Student: The target is a bacterial ferrous iron transporter FeoA-like domain-containing protein.

Target sequence: MTNLSEIPVGIHARVVEIGGERSFRRRLMEMGLLPGTIIRVIRHARVGGLVQLEVRGCHLSLRHSEARALTLQPA

Starting nanobody: QVQLQESGGGLVQPGGSLRLSCAASGFTFSDKNMFWVRQAPEKGLEWVSTISAGGDTTMYKESVKGRFTVSRDNAKNTLYLQMNSLKPEDAAQYYCATNSEDDEGSLYLYRGQGTQVTVSS

Predicted structure:
Amino acid sequence: MTNLSEIPVGIHARVVEIGGERSFRRRLMEMGLLPGTIIRVIRHARVGGLVQLEVRGCHLSLRHSEARALTLQPA
Amino acid sequence: QVQLQESGGGLVQPGGSLRLSCAASGFTFSDKNMFWVRQAPEKGLEWVSTISAGGDTTMYKESVKGRFTVSRDNAKNTLYLQMNSLKPEDAAQYYCATNSEDDEGSLYLYRGQGTQVTVSS
């Protein structure tokens, strides 16, 4: 479902699509995650289920289950 | 211990071809998605290509599509990058890479020492 395992950690990626429920998508949009946004996966912790992203110089943390809704393409 | 060793770089003229190889050891190669990344002087690390663990899915940076082909031989624990129609902007140190896990369970990008590709007339 998610493309996170296909993204080299620390490399810029473009958000292609955001899936999931409407409330989740709205929350991501309020945090600045939109299709076309360039992000970088800083930390992808398997234990604890957290993924840390860098977006425009700021850090965002998502649960792994939330990160699965992101479709990414390395940029 | 995880090891990646790239080879096959060199000097070529524009329009030329090179085939890079990456020997992998210290992990179950067939379980891992593999990446080619590159770094040119004064530039950050740039993604070039991805191949899935089974080899059935490949992805390419737009600027190299149609010119580069990634492949793998899981029986030989080897990753390849065939580079055709090389351009000066392709000159870089090329690294074979995979997401690896540290002692705390966090993923990080592990890459080899790299192999230099130089394109000049």
């Amino acid at each position: 479902m998610t493309n996170l395992s296909e993204i080299p950690v620390g490399i810029h990626a473009r958000v292609v699509e955001i899936g999931g429920e409407r409330s989740f998508r709205r929350r991501l949009m309020e945090m600045g995650l939109l299709p076309g946004t360039i992000i970088r996966v800083i930390r992808h912790a398997r234990v604890g289920g957290l993924v840390q992203l860098e977006v425009r110089g700021c850090h965002l943390s998502l649960r792994h289950s939330e990160a699965r809704a992101l479709t990414l393409q390395p940029a | 211990q995880v090891q990646l060793q790239e080879s096959g770089g060199g000097l070529v003229q524009p329009g030329g071809s090179l085939r890079l190889s990456c020997a992998a050891s210290g992990f179950t190669f067939s379980d891992k998605n593999m990446f080619w990344v590159r770094q040119a002087p004064e530039k950050g690390l740039e993604w070039v290509s991805t191949i899935s663990a089974g080899g059935d899915t490949t992805m390419y940076k737009e600027s190299v599509k149609g010119r580069f082909t990634v492949s793998r031989d899981n029986a030989k624990n080897t990753l390849y990058l065939q580079m055709n129609s090389l351009k000066p902007e392709d000159a870089a140190q090329y690294y074979c890479a995979t997401n690896s896990e540290d002692d705390e369970g966090s993923l990080y990008l592990y890459r080899g020492q790299g192999t230099q590709v130089t394109v000049s007339s």

Tutor: Every structure and effect on binding here is a computational prediction, not a measurement.

Student: Numbering each chain sequentially, the first substitution is E104→T in the binder's CDR3, where the glutamate only grazes target R43 and V47. Predicted gain, loss, or wash?

Tutor: A wash, so the start remains our working design. Threonine makes no lasting contact, which suggests this side chain contributes little.

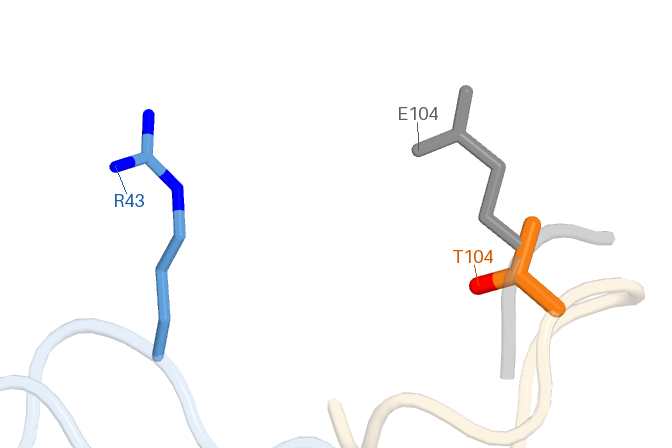
E104→T beside target R43, with the old side chain gray, the new one orange and the target blue. Throughout, dashed lines are the polar contacts of just the one model drawn; the description keeps to bonds found in a majority of the models.

Student: Binder G105 makes a backbone-to-backbone hydrogen bond with target R46. If the G105→Q variant were built, would we expect it to beat the working design?

Tutor: Probably not; it would fall short. Its placement on the target is uncertain. Glycine may permit a backbone shape or close approach that glutamine hinders.

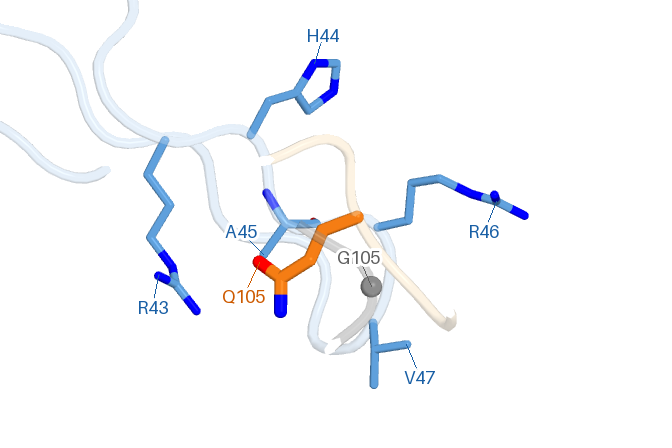
G105→Q laid onto the earlier design's pose, with target R43 through V47.

Student: Binder N99 hydrogen-bonds to the backbone of target I7 and V9, while binder L107 rests against target H44 and pairs with its backbone. Is predicted binding better after N99→S with L107→K?

Tutor: No, it's worse, and no reliable arrangement emerges. Serine may be too short for those bonds, and lysine puts charge in place of a nonpolar contact, but their effects can't be separated.

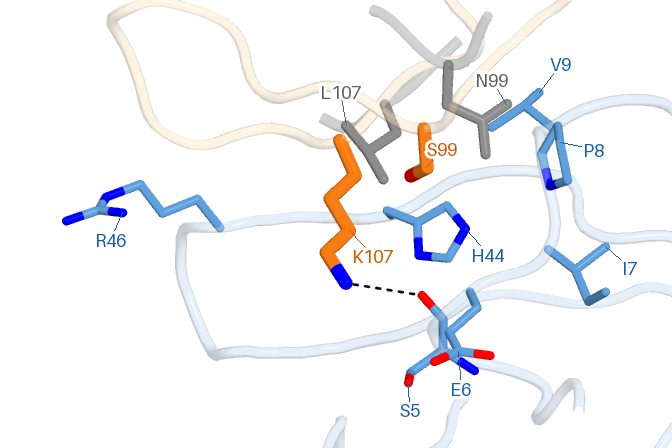
N99→S and L107→K, with target S5 through V9, H44 and R46.

Student: What about N99→I alone, replacing that same partner of the target's backbone: predicted gain, loss, or wash?

Tutor: A loss, with no dependable binding geometry. Isoleucine's side chain cannot hydrogen-bond, so it likely leaves the backbone of target I7 and V9 unsatisfied.

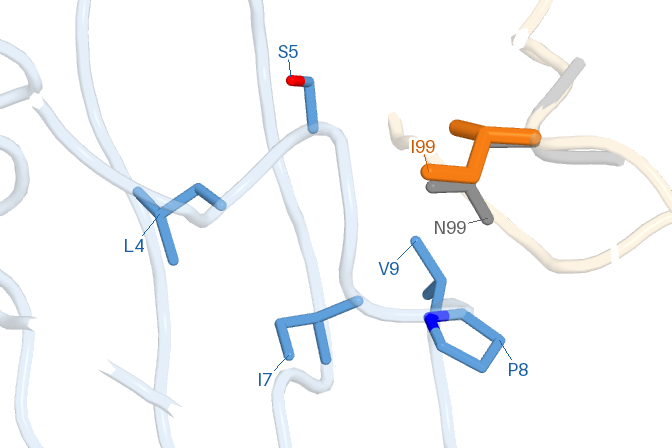
N99→I laid onto the earlier design's pose, near target I7, P8 and V9.

Student: In CDR1, N33 just brushes target E6. Would an N33→T variant be expected to outdo the working design?

Tutor: Most likely, yes, and it becomes the working design. Threonine both hydrogen-bonds to E6 and sits against it. Its compact, branched shape may suit that spot better.

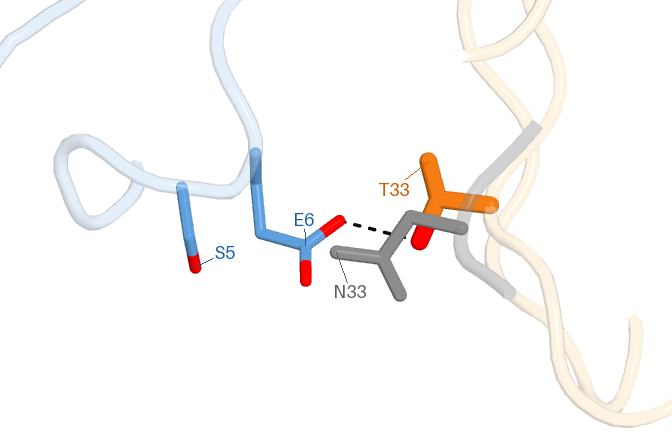
N33→T, with target S5 and E6.

Student: Binder F35 lies against target E6 and P8, and binder L107 has its contact and backbone bond with target H44. Does F35→Y with L107→P improve modelled binding?

Tutor: No, it's far worse, and the complex is poorly defined. Proline lacks a backbone amide hydrogen and could disrupt the pairing with H44, while tyrosine's hydroxyl might crowd the interface. Either could be responsible.

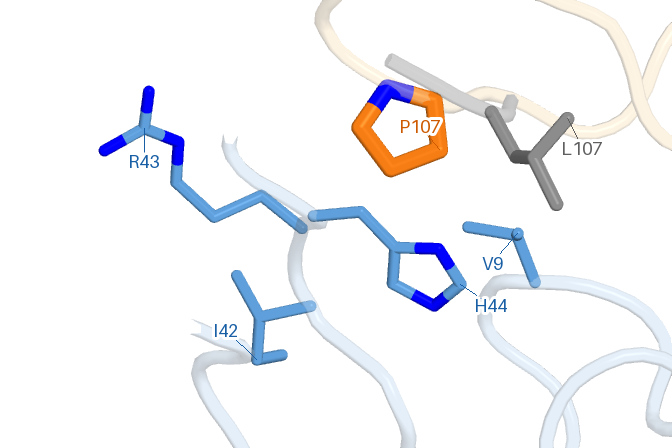
L107→P, with target V9, I42, R43 and H44.

Student: Binder N99 now bonds to the backbone of target S5 as well as I7 and V9. Quick check on N99→W: computed gain, loss, or wash?

Tutor: A large loss, without a trustworthy pose. Considering serine and isoleucine too, I infer that the site prefers asparagine's modest size and its ability to both donate and accept hydrogen bonds.

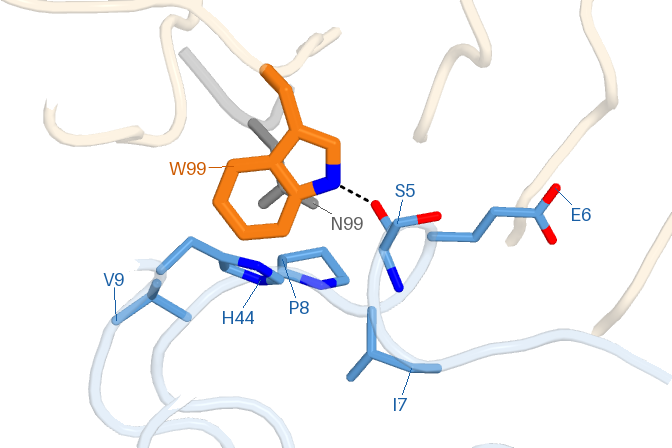
N99→W, with target S5 through V9 and H44.

Student: Suppose F35→I were built, replacing the binder's ring against target E6 and P8. Is it predicted to beat the working design?

Tutor: No, it would probably fall far short, and its position is unresolved. Isoleucine is also hydrophobic, so the ring's flat shape and reach seem to matter.

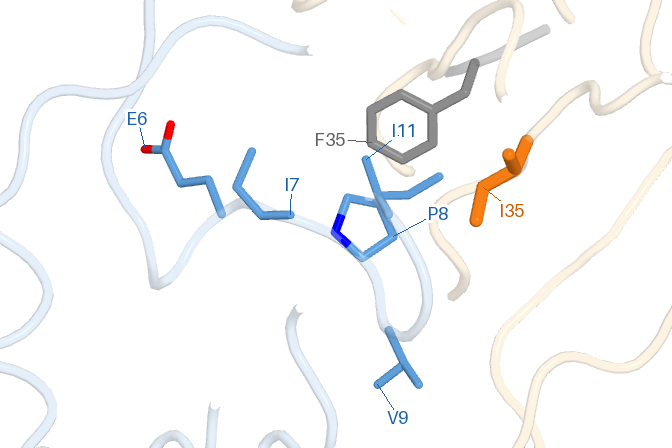
F35→I, with target E6 through V9 and I11.

Student: In CDR3, E101 leans on target R46 and forms a salt bridge with it, while binder Y108 hardly reaches target V9. Is predicted binding better after E101→W with Y108→Q?

Tutor: Far better, yes, and both are carried forward. W101 spreads across target H44, A45 and R46, while Q108 still only skims V9. Binder V37 also gains contact with target I11, and binder L107 with target V9. Tryptophan's broad surface plausibly outweighs the lost salt bridge, though this variant can't apportion the credit.

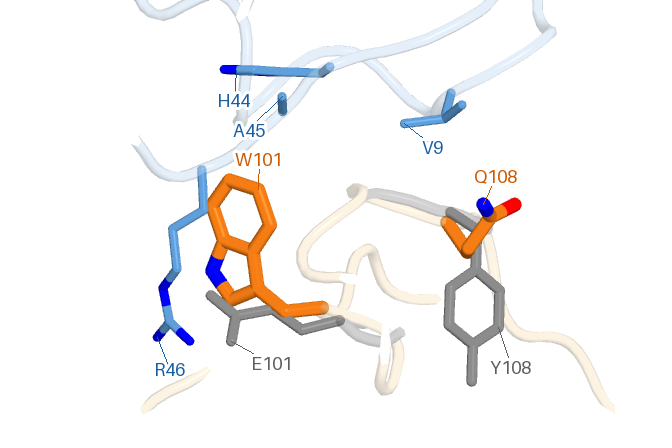
E101→W and Y108→Q, with target V9, H44, A45 and R46.

Student: Binder L107 now touches target S5, V9 and H44, keeping its backbone bond. Is L107→F a predicted gain, loss, or wash?

Tutor: A loss, so leucine stays. Phenylalanine keeps the same partners and the bond, so the contacts don't explain the drop.

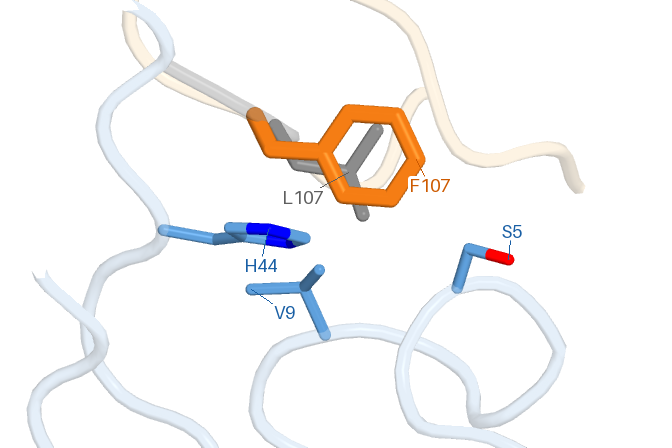
L107→F, with target S5, V9 and H44.

Student: In CDR2, T50 sits against target M1. Would you expect a T50→F variant to bind better than the working design?

Tutor: Most likely, yes, and it takes over as the working design. F50 rests on target T2 instead. Binder F35 gains target I7, and binder W47 gains I7 and P8, although binder T33 keeps only its hydrogen bond to target E6. The larger ring may help its aromatic neighbours settle against this loop.

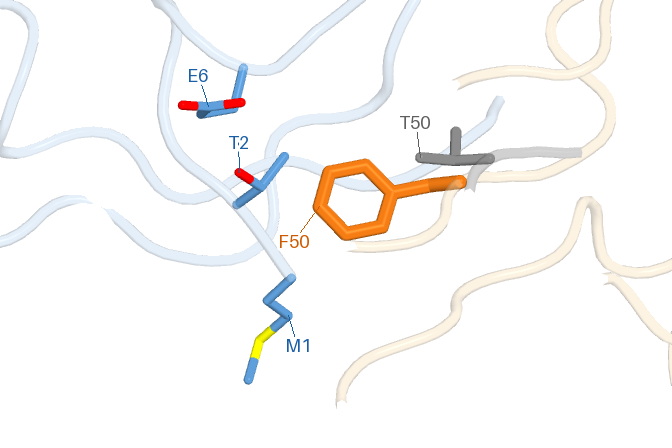
T50→F, with target M1, T2 and E6.

Student: Binder T33 has that hydrogen bond to target E6. Is computed binding better after T33→I, or not?

Tutor: Not better; about the same, so threonine stays. Isoleucine lies against E6 without the bond. Both residues branch at the beta carbon, so shape may matter more than the hydroxyl.

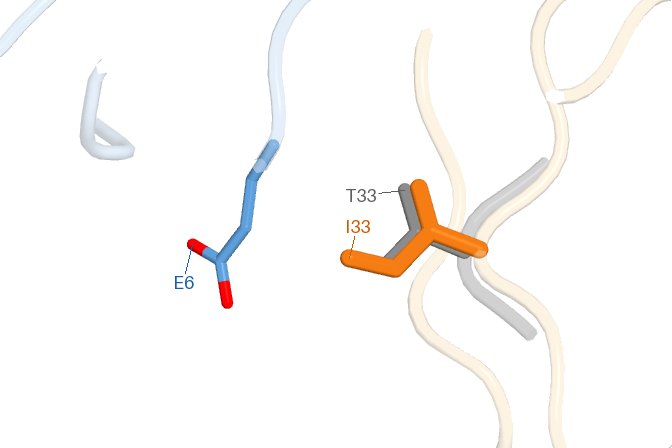
T33→I, with target E6.

Student: Binder F35 covers target E6, I7 and P8, and binder L107 meets target V9 and H44. What's the prediction for F35→G with L107→F: gain, loss, or wash?

Tutor: A large loss, with no clear docking arrangement. L107→F alone was a milder setback in an earlier design, so removing the ring at 35 probably adds to the damage.

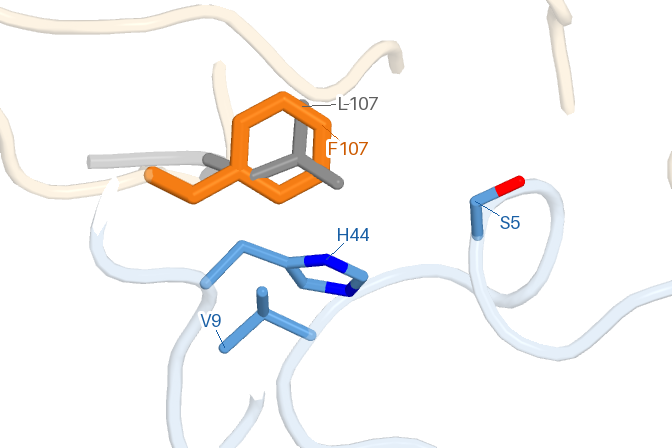
L107→F from the paired substitution, with target S5, V9 and H44.

Student: Binder W101 spans target H44, A45 and R46. If built, would a W101→D variant be expected to beat the working design?

Tutor: Probably not; it would fall short. Aspartate touches R46 and forms a salt bridge with it, but gives up H44 and A45. Binder L107 trades target V9 for R46, binder N99 gains packing against V9, and binder S106 hydrogen-bonds to target R43. These additions apparently don't compensate, supporting broad coverage over charge pairing at 101.

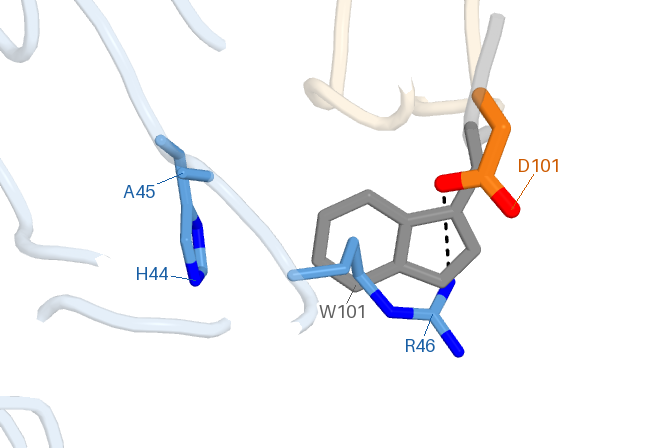
W101→D, with target H44, A45 and R46.

Student: Back to binder L107, against target V9 and H44. Is modelled binding better after L107→V?

Tutor: No, it's much worse. Valine keeps the contact and backbone bond with H44 but misses V9, and binder W101 loses target H44 and A45. Since phenylalanine also falls short, leucine's particular length and shape seem to fit best.

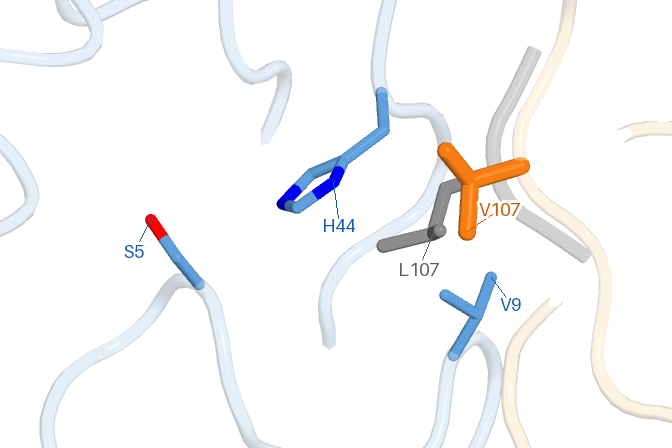
L107→V, with target S5, V9 and H44.

Student: Binder L109 nestles against target P8 and I11. Quick check on L109→R: predicted gain, loss, or wash?

Tutor: A large loss, and the nanobody can't be placed with confidence. A long, charged side chain probably suits that nonpolar patch poorly.

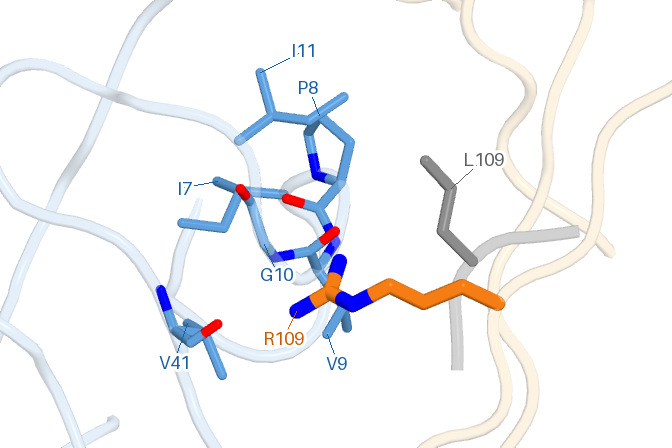
L109→R laid onto the earlier design's pose, with target I7 through I11 and V41.

Student: Which design comes out best overall?

Tutor: The one carrying N33→T, T50→F, E101→W and Y108→Q. It is predicted to bind far better than the start, with a confidently modelled interface.

Final sequence: QVQLQESGGGLVQPGGSLRLSCAASGFTFSDKTMFWVRQAPEKGLEWVSFISAGGDTTMYKESVKGRFTVSRDNAKNTLYLQMNSLKPEDAAQYYCATNSWDDEGSLQLYRGQGTQVTVSS

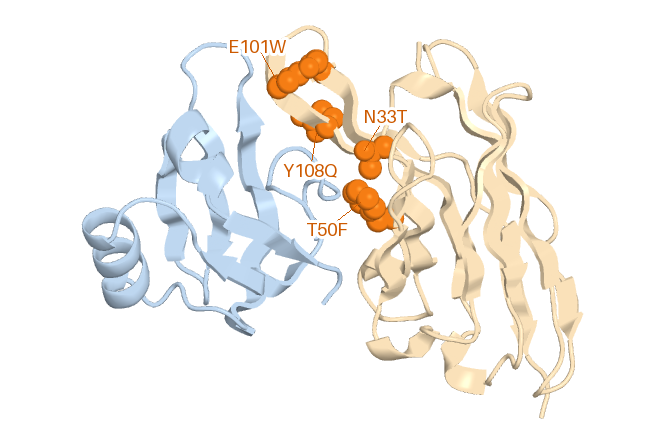
The whole final complex, with the target pale blue, the binder pale orange and side chains that differ from the start as orange spheres.

Student: So what does this target want from a binder?

Tutor: The predictions favor aromatic and nonpolar cover for the target's loop from E6 to I11, supplied by binder F35 and L109 with framework V37, L45 and W47. Binder F50 and M59 meet target T2, while binder W47, M59 and K61 reach the target's C-terminal end. M59 and those framework residues aren't varied, so their importance is inferred from contacts alone.

Along target H44 to R46, they favor a binder with a broad aromatic at 101, glycine at 105 and leucine at 107, the latter two pairing backbone to backbone with the target. They also favor asparagine at binder 99 for bonding to the backbone of target I7 and V9, and threonine or isoleucine at binder 33 beside target E6.

Binder position 104 looks tolerant. The predictions argue against removing the ring at 35, replacing N99 or G105, resizing L107, putting charge at 109, or trading tryptophan's coverage at 101 for a salt bridge.